The target was the sporulation protein YabP, from the Terrabacteria group, or possibly one domain of it. Its site lay along two stretches made mostly of β-strand, where exposed hydrophobic side chains were interspersed with charged and polar ones. The binder was a nanobody, numbered here sequentially along its chain. All structures and binding effects described below were computed, and none was measured.

Target sequence: MEFEHKMEGQTQIVTLKNRKNLEITGIKKIESLNSEEFFIHTNLGDMLVRGEQLEMQHLDIEKGILWINGLVYSIEYVESLKKNKNKSSFMGKLFK

Starting nanobody: EVQLVESGGGLVQAGGSLRLSCVASGIPDFKPLQAWYRQPPGNERDWVATITGVQVTYADSVKGRFTVSRDNAKNTLYLQMNSLEPEDTATYYCWDQEYQIWGQGTLVTVSS

Computed backbone of the complex, before any changes:
């Protein structure tokens, strides 16, 4: 199973300005969030945003647009095998 | 069969307060994420606030004036609106992420 074939025709833009202003399109669902992590379901796969003092600045559910403000450490697409491992490790310590 | 019903809207003078309620039916409980939106007359629907667990995030235009709370035992989401301004005039909607549903809205009119 190749993720490239699943992603054909799907569009997402991730814009990070000054490591502080993050805009993500293609948002389907926000699984969890707090000041250190956002775990997000997107049209191109699940995404984990880690940082410090993260705050949702805007959420347009109808257009699937999310703005996050704060100091961004990392933006990671979470694959199926990593997702199971990460979910067990991280979600056990995060609110749901 | 899952429904959200907003209530508590009405006419209030500038500087006044209102408390909106959003009651969910057809679900066992609220989880994990709900939001308030508002649609001013003639404009698009704007995000007001999101609640997840015990954390709430607000749009800049309402910070310090609006407070969201949730009573999971009653499947009810609240929006406490203080220091209301005419620009807060809108139909207010609650939204549930799990079921991807909107309420029918409750109209808030703030007169000067």
């Amino acid at each position: 199973m190749e993720f490239e074939h699943k992603m054909e025709g799907q569009t997402q833009i991730v814009t990070l300005k000054n490591r502080k202003n993050l805009e993500i399109t293609g948002i389907k669902k926000i699984e969890s969030l707090n000041s250190e992590e956002f775990f997000i379901h997107t049209n191109l796969g699940d995404m984990l945003v880690r940082g410090e003092q993260l705050e949702m600045q805007h959420l347009d559910i109808e257009k699937g647009i999310l703005w996050i403000n704060g100091l961004v450490y990392s933006i990671e697409y979470v694959e199926s095998l990593k997702k199971n491992k990460n979910k067990s490790s991280f979600m056990g310590k995060l609110f749901k | 069969e899952v429904q959200l019903v907003e209530s508590g809207g009405g006419l209030v003078q500038a500087g006044g307060s209102l408390r909106l309620s959003c009651v969910a039916s057809g679900i066992p409980d609220f989880k994990p994420l709900q939001a308030w939106y508002r649609q001013p007359p003639g404009n698009e629907r704007d995000w007001v606030a999101t609640i997840t667990g015990v954390q709430v995030t607000y749009a800049d235009s309402v910070k310090g004036r609006f407070t969201v709370s949730r009573d999971n035992a009653k499947n009810t989401l609240y929006l406490q609106m203080n220091s209301l301004e005419p620009e807060d005039t809108a139909t207010y909607y609650c939204w549930d992420q799990e079921y991807q549903i909107w309420g029918q809205g409750t109209l808030v009119t703030v007169s000067s």

One stretch of the target ran from Lys29 to Ser35 and was met by the nanobody's CDR loops. The other, from Glu55 to Lys63, faced largely the framework: nanobody Trp47 lay across target Met56 to Leu59, and nanobody Tyr37 hydrogen-bonded to the Leu59 backbone. Each mutant was built from, and compared with, the best design so far, called the template.

The first mutant had valine in place of Gln55, a CDR2 residue that rested against target Asn34. It was expected to be a weaker binder than the starting design. Valine made no steady contact, although nanobody Trp102 picked up target Ile61. A short, branched hydrocarbon was probably a poor partner for this polar part of the site.

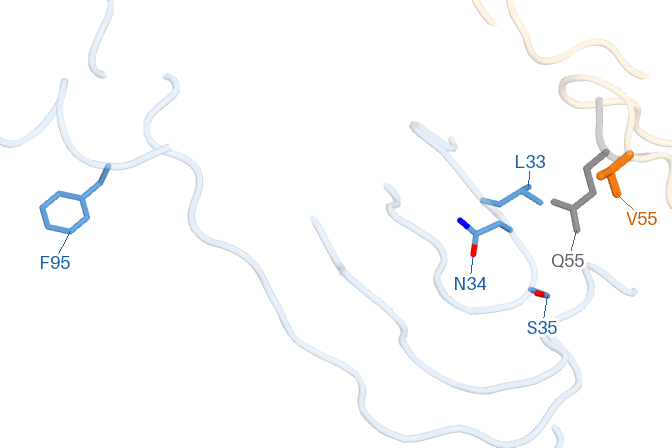
Valine in place of Gln55 near target Leu33, Asn34 and Ser35, with the old side chain gray, the new one orange and target residues blue. In every panel, a dashed line is a polar contact in that particular model; only those that persist from model to model count as bonds in the text.

The next combined serine in place of Thr50 in CDR2 with tyrosine in place of Gln97 and aspartate in place of Glu98 in CDR3. Thr50 had touched target Met56, Gln97 had lain against Lys29 and Ile30 while hydrogen-bonding to the Ile30 backbone, and Glu98 had formed a salt bridge with Lys29. The mutant scored far below the template, and no reliable complex emerged. Shorter side chains at 50 and 98 or the ring at 97 could each have been responsible.

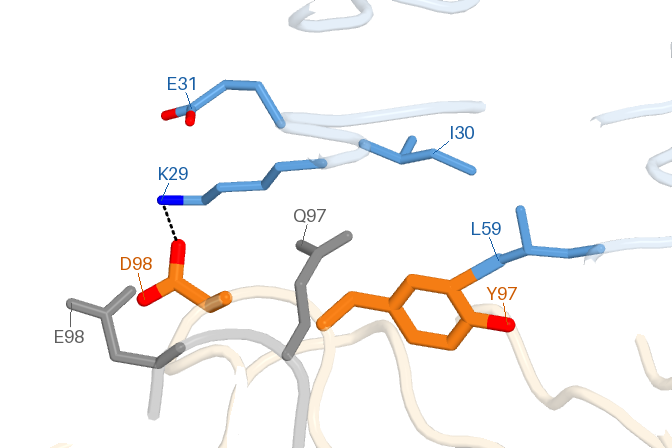
Tyrosine in place of Gln97 and aspartate in place of Glu98, near target Lys29, Ile30 and Glu31.

Another mutant carried histidine in place of Pro32, phenylalanine in place of Thr52 and glutamate in place of Gln100. Pro32 had no lasting contact, Thr52 in CDR2 met target Leu33, and Gln100 only grazed target Lys28. This combination outperformed the template in silico and replaced it. Phe52 covered target Ser32 as well as Leu33, and nanobody Trp102 reached Ile61, while His32 and Glu100 held no steady contact. Broader nonpolar burial by the ring was a plausible cause, though it was not tested alone.

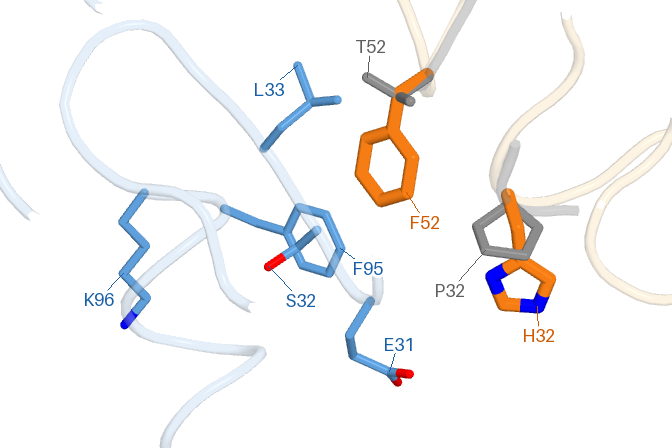
Phenylalanine in place of Thr52 and histidine in place of Pro32, with target Glu31, Ser32 and Leu33.

Isoleucine in place of Asp29, arginine in place of Gly53 and asparagine in place of Gln55 followed. Of the old residues, only Gln55 had a steady partner, target Asn34. The set was predicted to boost binding and became the template. Asn55 settled against target Leu33, Ile29 and Arg53 found no regular partner, and the salt bridge from nanobody Arg45 to target Glu62 disappeared. The shorter amide may have fitted the strand better, but the contacts did not clearly explain the gain.

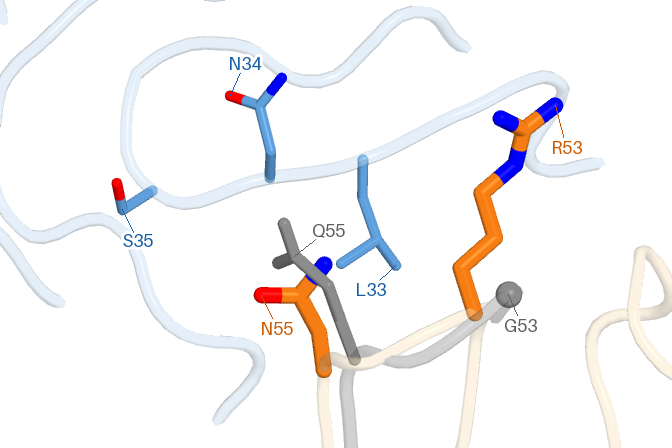
Asparagine in place of Gln55 and arginine in place of Gly53, beside target Leu33, Asn34 and Ser35.

Serine in place of Thr50 was then joined by tyrosine in place of Asn55 and methionine in place of Glu98. The original residues had engaged target Met56, Leu33 and Lys29, respectively. The substitutions were predicted to be strongly deleterious, and the nanobody's position became uncertain. Methionine could not form a salt bridge and serine lacked threonine's methyl group, so several losses may have added up.

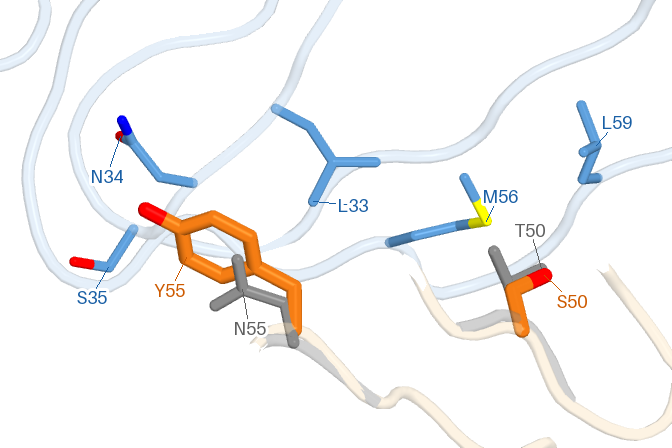
Tyrosine in place of Asn55 and serine in place of Thr50, overlaid on the template's pose near target Leu33, Asn34 and Met56.

A mutant confined to CDR2 had tryptophan in place of Thr50, lysine in place of Asn55 and methionine in place of Thr57. Thr50 had touched target Met56, Asn55 had touched Leu33, and Thr57 by now lay against both Glu55 and Met56. It was expected to be a much weaker binder, and no dependable binding mode was found. Every new side chain was larger, which suggested crowding.

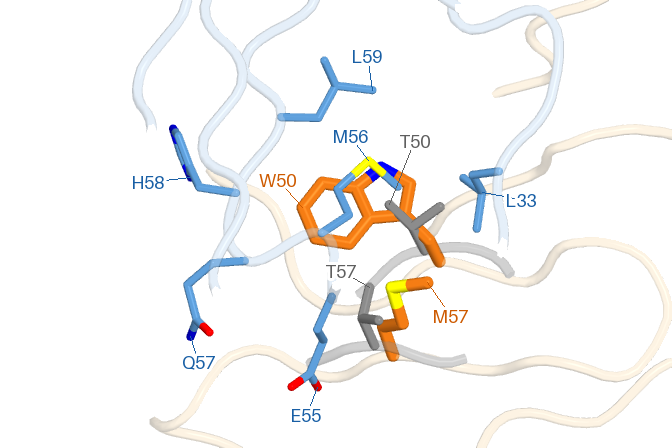
Tryptophan in place of Thr50 and methionine in place of Thr57, facing target Leu33 and Glu55 to Leu59.

Next came proline in place of Leu33 in CDR1, serine in place of Thr57, and phenylalanine in place of Trp95 in CDR3. The leucine had contacted target Ile30, the threonine Glu55 and Met56, and the tryptophan Ile61. The mutant underperformed badly in silico and could not be placed with confidence. Reduced cover over the two target isoleucines, or proline's constraint on the backbone, might have accounted for this.

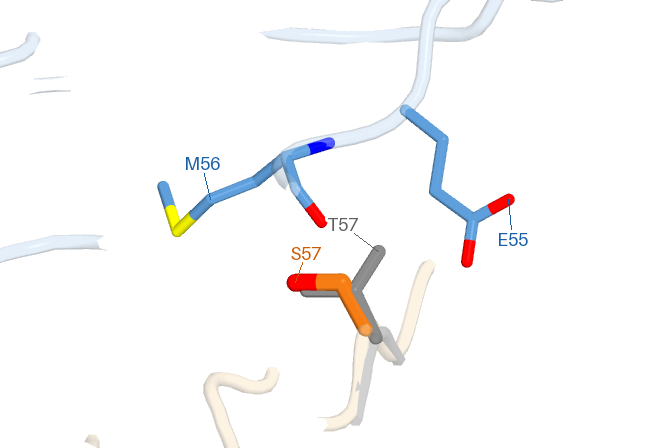
Serine in place of Thr57, superimposed on the template's pose beside target Glu55 and Met56.

Alanine in place of Thr57 was tried alone, at the position adjoining target Glu55 and Met56. It was predicted to be beneficial and was carried forward. Ala57 kept the contact with Met56 and gave up the one with Glu55. A methyl group apparently sufficed against the methionine, and removing the branch and hydroxyl may have let the surfaces settle together. In this new template, nanobody Asn55 also touched target Asn34 and hydrogen-bonded to the backbone of target Leu33.

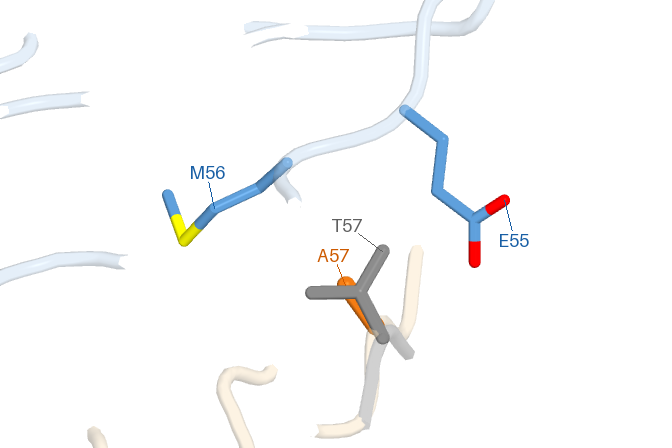
Alanine in place of Thr57, next to target Glu55 and Met56.

The following mutant contained phenylalanine in place of Leu33, proline in place of Asn55 and arginine in place of Gln97. The leucine had rested on target Ile30, while the asparagine and glutamine had bonded to the target backbone at Leu33 and Ile30. Binding was predicted to diminish sharply, with no credible arrangement of the complex. Proline could not donate a hydrogen bond, and arginine brought positive charge toward target Lys29, but neither effect was separable from the added ring at 33.

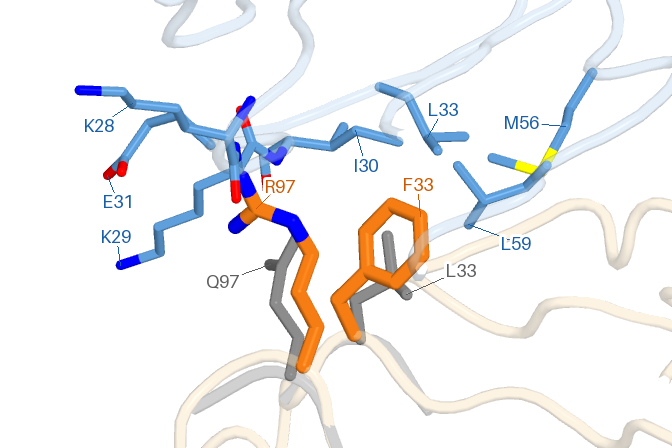
Arginine in place of Gln97 and phenylalanine in place of Leu33, set on the template's pose near target Lys29, Ile30 and Leu33.

Tryptophan in place of Thr50 returned, with tyrosine in place of Phe52 and valine in place of Ala57. Thr50 and Ala57 had shared target Met56, and Phe52 had covered Ser32 and Leu33. The result scored far below the template. Trp50 touched Met56 and hydrogen-bonded to its backbone, but Tyr52 kept only target Leu33, and Val57 merely brushed Glu55 and Met56.

Nanobody Trp47 also lost target Met56 and Leu59, and Asn55 lost its hydrogen bond. Nanobody Arg45 regained target Glu62 and Trp95 reached Leu59, yet these gains did not compensate. The extra bulk seemed to have created new contacts by displacing established ones.

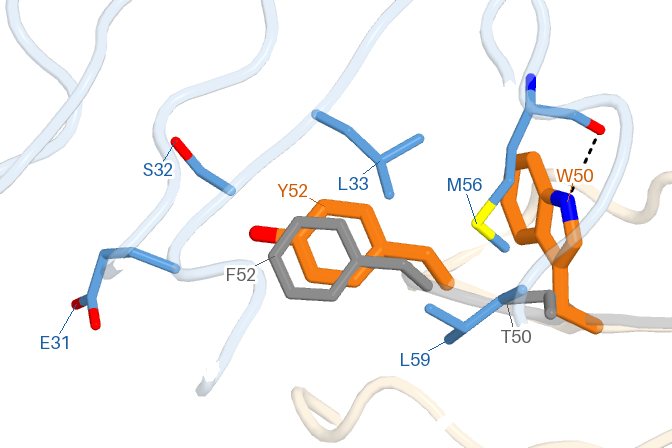
Tyrosine in place of Phe52 and tryptophan in place of Thr50, with target Ser32, Leu33 and Met56.

A further mutant had arginine in place of Phe52, asparagine in place of Gln97 and glutamine in place of Glu98. The ring had lain over target Ser32 and Leu33, and the CDR3 pair had held Lys29 and Ile30. The combination was predicted to be highly deleterious, and its orientation on the target was unresolved. Placing charge against a leucine, shortening the amide and neutralizing the lysine's partner were all possible causes.

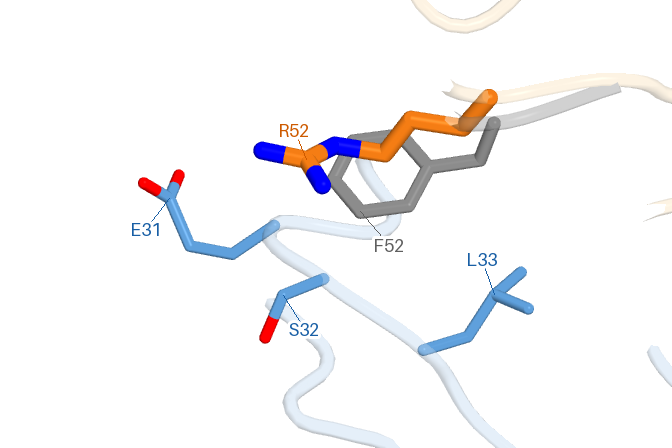
Arginine in place of Phe52, laid onto the template's pose by target Glu31, Ser32 and Leu33.

Isoleucine in place of Phe52, tryptophan in place of Asn55 and glycine in place of Glu98 altered the residues facing target Ser32 to Asn34 and Lys29. This mutant fell far short of the template in silico. Ile52 retained only target Leu33, Trp55 lay on Leu33 and Asn34 without the backbone hydrogen bond, and Gly98 had no steady contact. Nonpolar packing apparently could not make up for the lost polar pairings and narrower coverage.

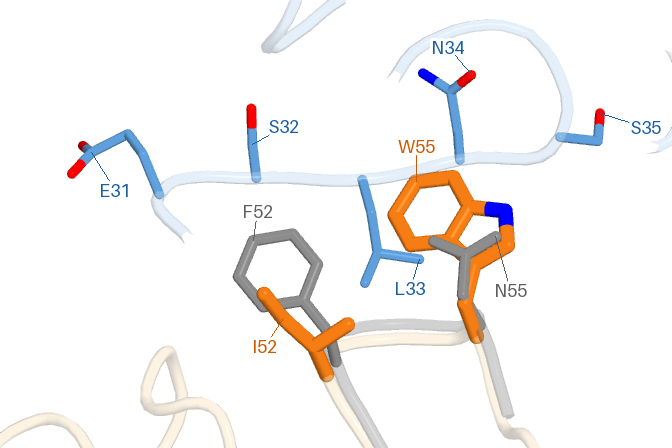
Tryptophan in place of Asn55 and isoleucine in place of Phe52, along target Glu31 to Ser35.

Another set comprised tryptophan in place of Leu33, histidine in place of Asn55 and tyrosine in place of Trp95. Their predecessors had contacted target Ile30, the Leu33–Asn34 pair and Ile61, respectively. It was expected to be a far weaker binder and yielded no trustworthy complex. The indole at 33 may have been too large, although the other substitutions could have contributed.

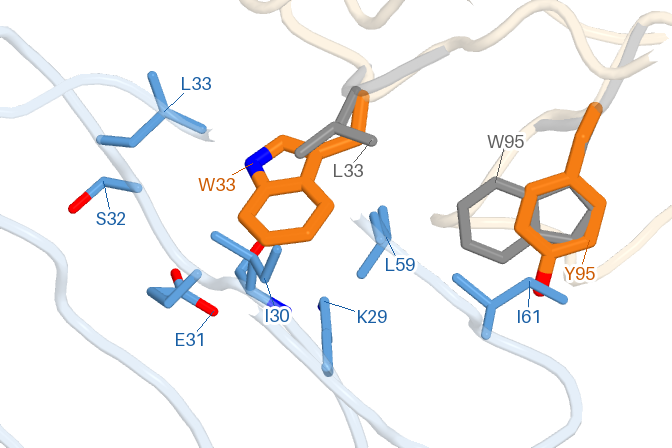
Tryptophan in place of Leu33 and tyrosine in place of Trp95, overlaid on the template's pose near target Ile30, Leu59 and Ile61.

Aspartate in place of Gln97 was the sole substitution in the next mutant. The glutamine had lain against target Lys29 and Ile30 and bonded to the Ile30 backbone. The change was predicted to diminish binding greatly. Asp97 preserved the Lys29 contact and a backbone hydrogen bond, and nanobody Tyr37 gained a bond to the backbone of target Ile61, but the packing against Ile30 was lost. That loss, with the cost of desolvating a carboxylate, probably outweighed any attraction to the lysine.

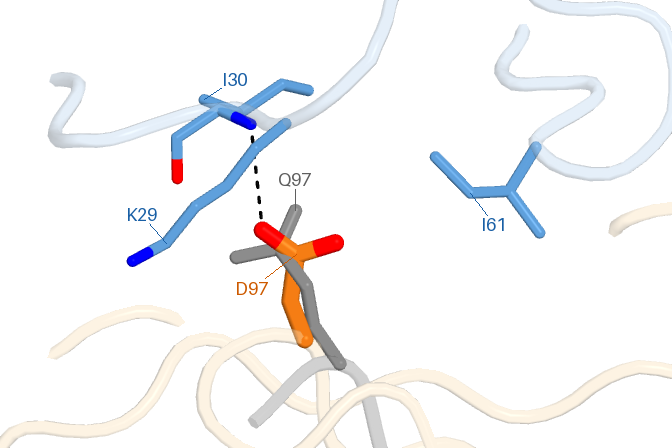
Aspartate in place of Gln97, with target Lys29, Ile30 and Ile61.

Tyrosine in place of Leu33, the nanobody residue resting on target Ile30, was also examined singly. It scored far below the template, and no convincing pose was obtained. Together with the phenylalanine and tryptophan mutants, this suggested that the space beside Ile30 accommodated a leucine but not an aromatic ring.

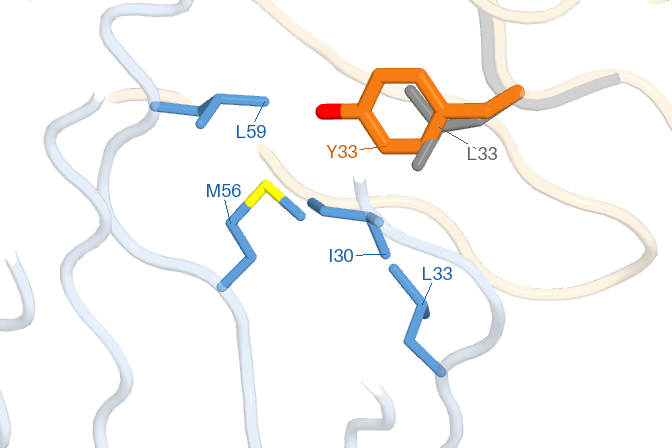
Tyrosine in place of Leu33, among target Ile30, Leu33, Met56 and Leu59.

Aspartate in place of Thr50 was combined with tyrosine in place of Phe52 and methionine in place of Trp95. The old side chains had met target Met56, the Ser32–Leu33 pair and Ile61, respectively. The mutant underperformed by a wide margin in silico, leaving the binding mode undefined. A charge beside the methionine and the loss of the broad indole over Ile61 were both plausible liabilities.

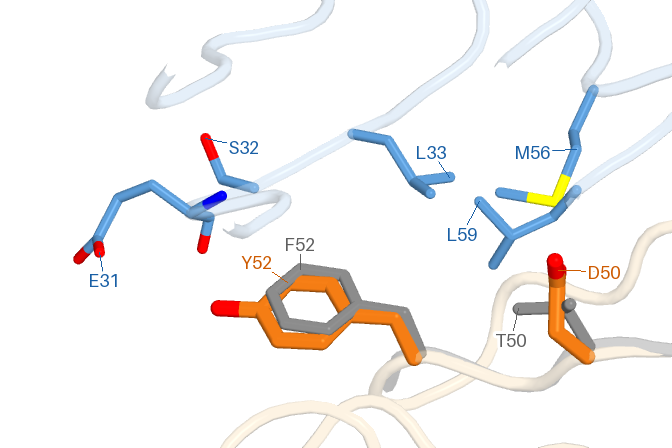
Tyrosine in place of Phe52 and aspartate in place of Thr50, superimposed on the template's pose near target Ser32, Leu33 and Met56.

The best design overall was the template that acquired Ala57, which also carried Ile29, His32, Phe52, Arg53, Asn55 and Glu100. It was expected to be a much stronger binder than the starting nanobody, and its interface was predicted with confidence.

Final nanobody: EVQLVESGGGLVQAGGSLRLSCVASGIPIFKHLQAWYRQPPGNERDWVATIFRVNVAYADSVKGRFTVSRDNAKNTLYLQMNSLEPEDTATYYCWDQEYEIWGQGTLVTVSS

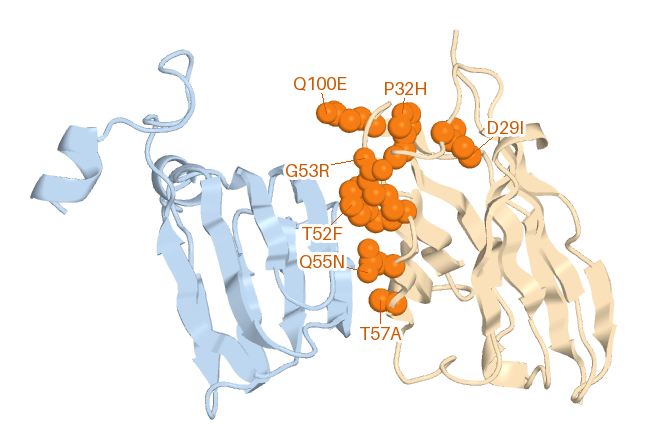
The whole final complex, with the target pale blue, the nanobody pale orange and the side chains that differ from the start as orange spheres.

The predictions favored closely fitted cover for the target's hydrophobic residues: nanobody Leu33 on Ile30, Phe52 on Ser32 and Leu33, Trp95 and Trp102 on Ile61, and Trp47 across Met56 to Leu59. Beside target Met56 they favored small side chains, threonine at 50 and alanine at 57. Hydrogen bonds to the target backbone came from nanobody Tyr37 and the neutral amides Asn55 and Gln97. Around these, nanobody Glu98, Lys63 and Glu44 formed salt bridges with target Lys29, Glu55 and Lys63, respectively, and nanobody Asp60 hydrogen-bonded to target Gln57.

Single substitutions argued most directly for alanine at 57, and against tyrosine at 33, aspartate at 97 and valine at 55. Combined substitutions suggested, less firmly, avoiding bulk at 50, 55 and 57, and keeping Phe52, Trp95 and Glu98. Across the site, the models favored side chains that fitted without disturbing their neighbors' contacts.